Biochemist: A phenylalanine stands out on a largely hydrophobic helical face of our target, the sulfurtransferase complex subunit TusC.

The target sequence is MKSVLYLIRRPPNTLADETTDLMLVSGVFEQPTSVLFLDDGVYQLVGLENRQSSIKALPTYGISELHVAVESLDKRGLAPDAIDVDVHLTSPEGVRKLIATHDIVLND

The starting design, an 88-residue minibinder, is GEEISALALAQAFIANALGGFDDPEDFDPLEAVERFRTRLEAKAQEYADDEELQAIFGRIRRYVEAYGKLAKTDPEKVRELQRAALQN

Structural biologist: That is target F29, which the binder's second helix leans against. All the structures and binding changes here are computed predictions, not observations.

Biochemist: How do P29L and I56A together alter the way the binder recognises the target?

Structural biologist: Predicted recognition worsens. Binder position 29 makes no lasting contact either way. A56, in helix 3, still meets target D21, but with less bulk. The binder shifts, and helix 1 loses its backbone hydrogen bond from A15 to target Q31. Either change could be responsible.

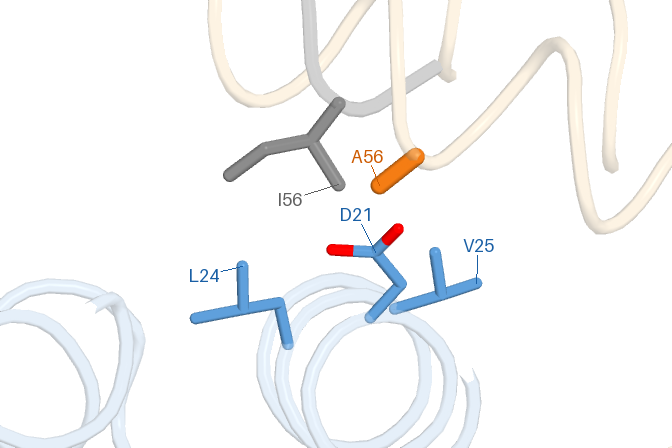
I56A beside target D21, L24 and V25, with the old side chain gray, the new one orange and target residues blue. Here and below, any dashes link polar atoms that lie close in one sampled model; some don't hold up in repeat predictions, and the text doesn't count them.

Biochemist: Which way do F36M and E52Q shift affinity?

Structural biologist: Downward, by prediction. The ring of F36, in helix 2, rests on target V25 and F29, whereas flexible methionine holds neither. Binder Q52 gains a hydrogen bond to target S54, but that may not repay the lost packing.

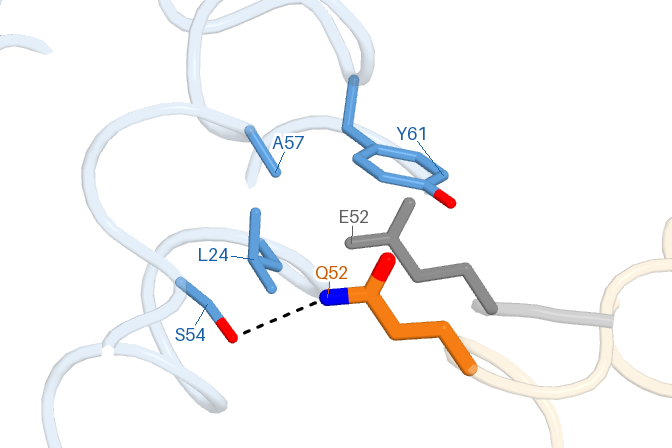
E52Q with target L24, S54, A57 and Y61.

Biochemist: Is Q11V worth it?

Structural biologist: Probably not; binding is predicted to fall. Q11, in helix 1, reaches target L106, and the shorter valine does not. Valine also suits helices poorly, which may explain why binder A12, A15 and N16 lose contacts.

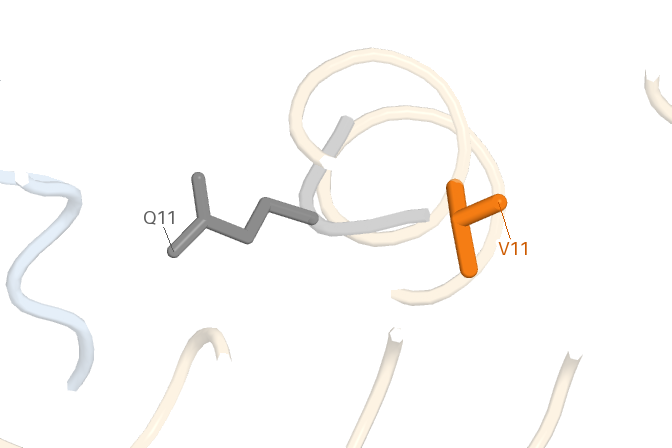
Q11V, with the old binder overlaid on the new pose and no target residue near enough to draw.

Biochemist: Is binding diminished with L18P and E52L?

Structural biologist: No, it is predicted to stay about level. Proline gives up the contacts of L18, in helix 1, with target K2 and I104, while binder position 52 still only grazes target A57 and Y61. The contacts don't explain this tolerance. The start remains the running best.

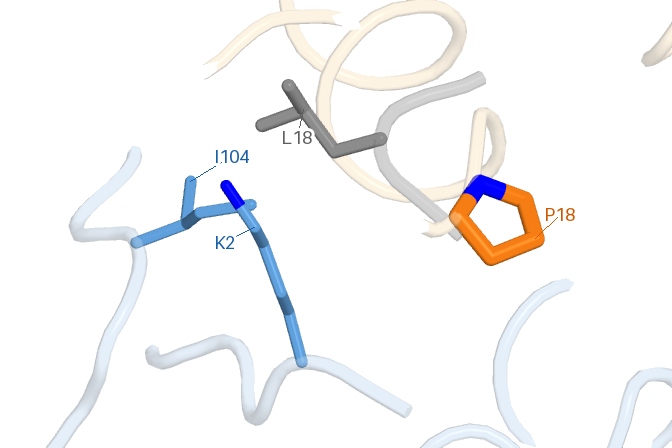
L18P with target K2 and I104.

Biochemist: What do L9G and L40I do to recognition?

Structural biologist: It worsens in the model. Glycine removes a helix 1 side chain lying against target L22, and I40, in helix 2, keeps target F29 but loses V25. Both thin the hydrophobic interface, so either may contribute.

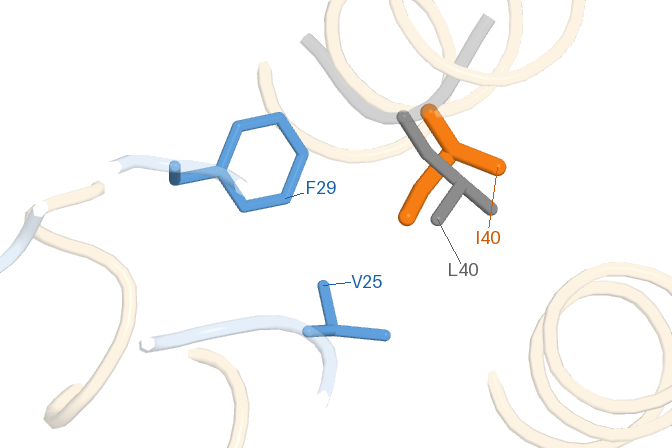
L40I with target V25 and F29.

Biochemist: Where does affinity go with R39I and R59E?

Structural biologist: Sharply downward, the model predicts. Binder I39 still touches target F29, but E59, in helix 3, loses arginine's salt bridge to target D21, and the binder shifts. Repulsion between the acids is a plausible cause, though this trial doesn't isolate it.

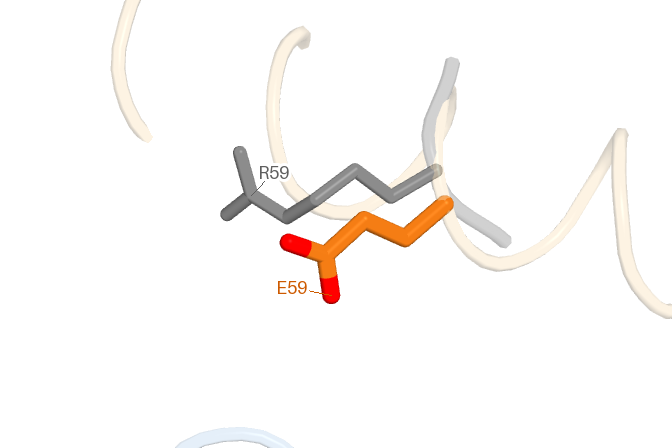
R59E, with the old binder overlaid on the new pose and no target residue within drawing range.

Biochemist: Would G19Q be worthwhile?

Structural biologist: Not for binding; little difference is expected. Neither residue at this helix 1 position holds the target. Binder A85 and Q87 gain backbone hydrogen bonds to target N107, perhaps offsetting packing lost by binder Q11 and L40. The change is not kept.

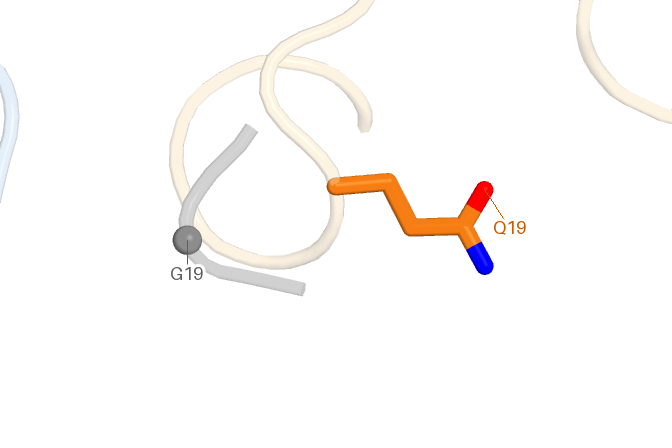
G19Q, with the old binder superimposed on the new pose and no target residue close enough to show.

Biochemist: Do Q11F and F36M diminish binding?

Structural biologist: Yes, by prediction. Binder position 11 lets go of target L106, and methionine again misses target V25 and F29. New contacts from binder N16 to target Q31 and binder N88 to target V105 apparently cannot compensate.

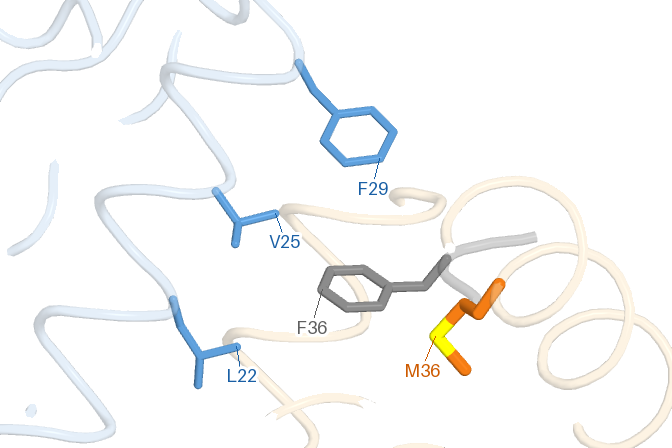
F36M with target L22, V25 and F29.

Biochemist: How do R39E and I60V affect recognition?

Structural biologist: Predicted recognition improves, and this becomes the running best. Binder E39 lies against target F29 as arginine did, presumably through its carbon stem. The smaller V60, in helix 3, retains target D21, L22 and V25. The binder's C-terminal end gains hydrogen bonds to target N107 and packing on V105. Neither change can take sole credit.

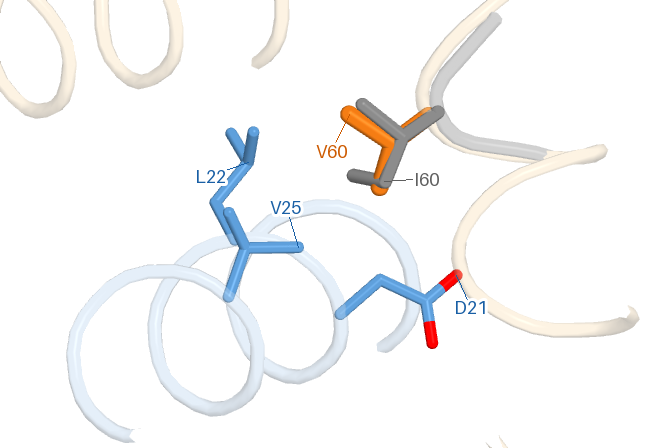
I60V with target D21, L22 and V25.

Biochemist: Which direction does G20F move affinity?

Structural biologist: Neither; expected affinity stays about the same. This helix 1 position doesn't engage the target with or without the ring, so glycine stays.

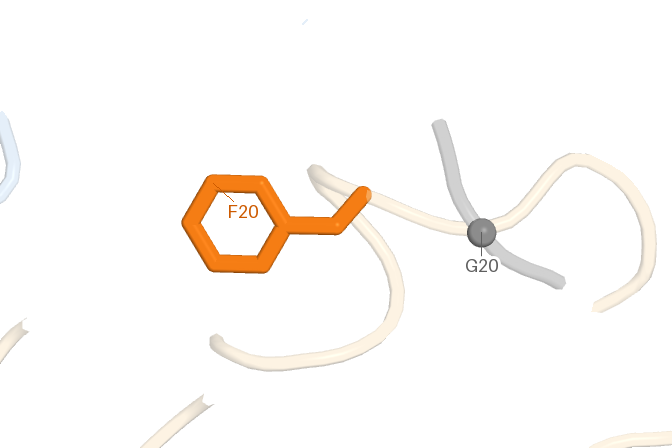
G20F, with no target residue near enough to draw.

Biochemist: Is V60W worth making?

Structural biologist: Probably not; a large fall in binding is predicted. Tryptophan keeps target L22 and V25 but loses D21. The binder moves, and its F36 and F57 both leave target V25, suggesting the bulky ring wedges the interface apart.

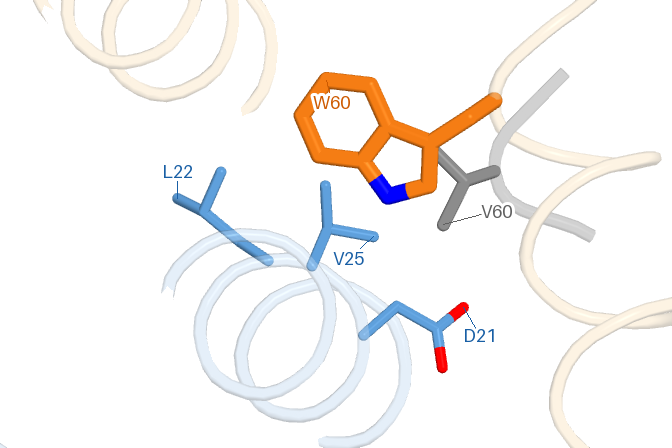
V60W with target D21, L22 and V25.

Biochemist: Is binding weakened by F57L and R59G?

Structural biologist: Yes, greatly, in the model. F57, in helix 3, covers target V25 and V28, whereas leucine only brushes V25. Glycine removes the salt bridge to target D21, which binder Y63 also releases. Both losses may matter.

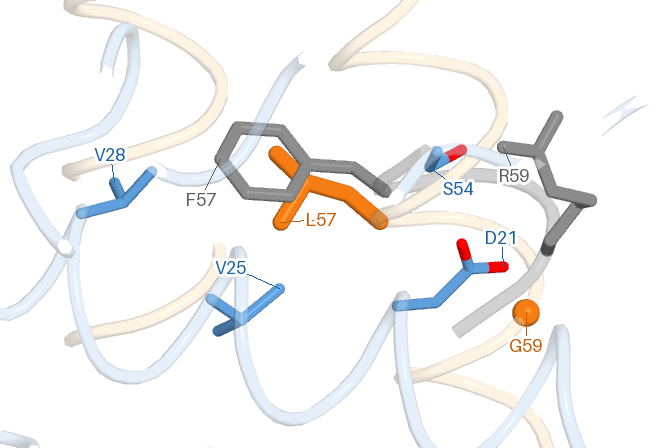
F57L and R59G with target D21, V25, V28 and S54.

Biochemist: How does recognition respond to Y47F and A55G?

Structural biologist: It is predicted to be essentially unchanged, and neither is kept. F47, in a binder loop, still rests on target V28, so the hydroxyl seems dispensable. Binder position 55 has no stable partner either way.

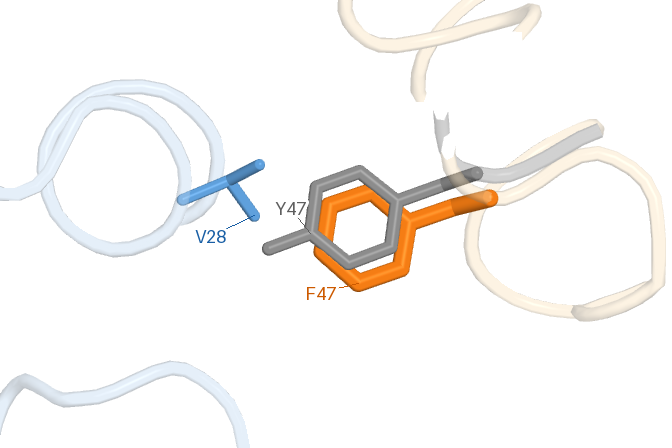
Y47F with target V28.

Biochemist: Which way does A12F shift affinity?

Structural biologist: Neither way appreciably, by prediction. In the running best, A12 only skims target Y6, L22 and L106. Phenylalanine settles against target I104 and L106, and the contacts don't explain why that earns nothing. Alanine stays.

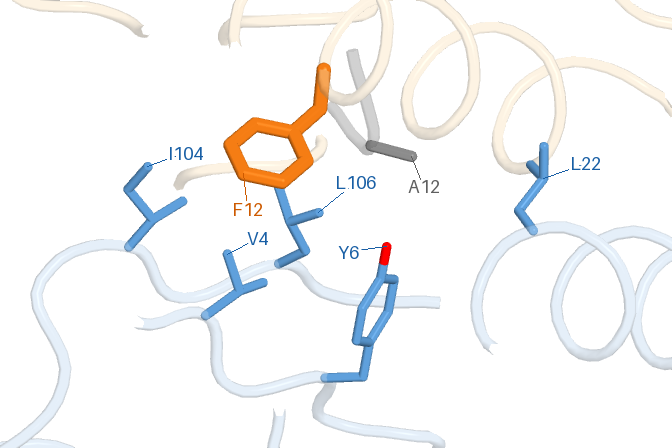
A12F with target V4, Y6, L22, I104 and L106.

Biochemist: Is G19Q worth it on the current running best?

Structural biologist: Probably, yes; a gain in binding is predicted, and it is kept. Glutamine now lies against target M1, K2 and Q31 and hydrogen bonds to the K2 backbone. Binder N16 and L18 add hydrogen bonds to target Q31 and K2, though binder A85 and Q87 release target N107. The benefit seems to depend on R39E, I60V or both.

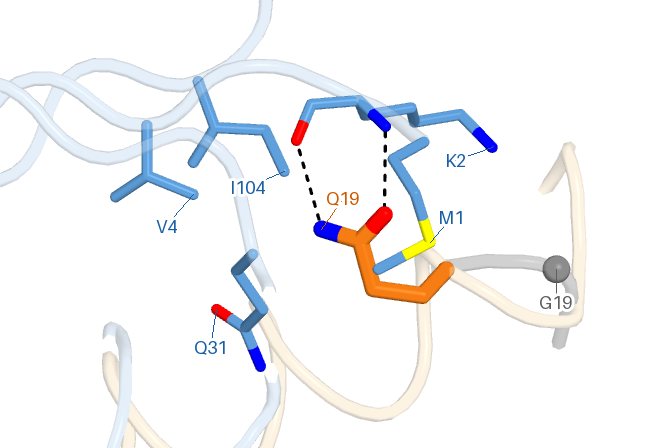
G19Q with target M1, K2, V4, Q31 and I104.

Biochemist: Do R59K and V60D diminish binding?

Structural biologist: Yes, predicted binding drops steeply. The binder cannot be placed reliably, so its new contacts are unknown. Lysine preserves the charge that paired with target D21, but aspartate puts an acid where valine met target D21, L22 and V25. That seems the likelier cause, though it isn't isolated.

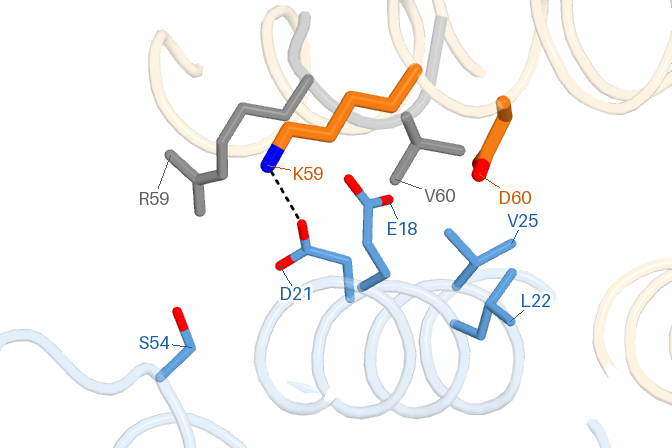
V60D and R59K with target E18, D21, L22, V25 and S54.

Biochemist: Which design is best overall?

Structural biologist: The one carrying R39E, I60V and G19Q, with a confidently modelled interface and far better predicted binding than the start.

Its sequence is GEEISALALAQAFIANALQGFDDPEDFDPLEAVERFRTELEAKAQEYADDEELQAIFGRVRRYVEAYGKLAKTDPEKVRELQRAALQN

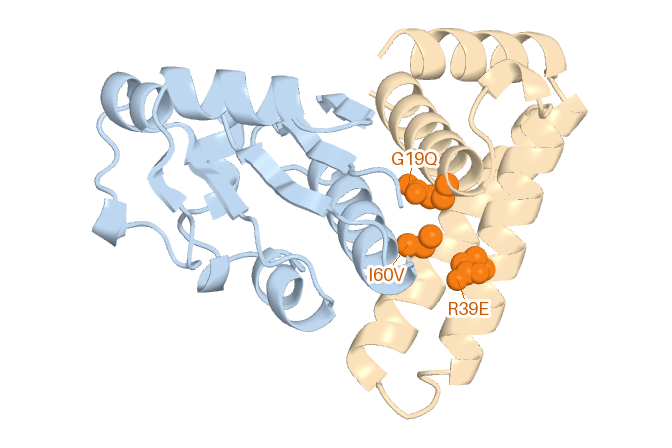
The final complex, with the target pale blue, the binder pale orange and side chains that differ from the start as orange spheres.

Biochemist: So what does this target want from a binder?

Structural biologist: The predictions favor hydrophobic cover over target L22, V25, V28 and F29: aromatic rings at binder 36 and 57, leucines at 9 and 40, and a compact valine at 60, accompanied by glutamate at 39. They also favor binder R59 opposite target D21. Most of that evidence comes from paired changes. Single changes support glutamine at binder 11, against target L106, and, in the improved design, at 19, against the target's N-terminus. They argue against great bulk or an acid at binder 60, losing the positive charge at 59, and thinning the packing around target V25.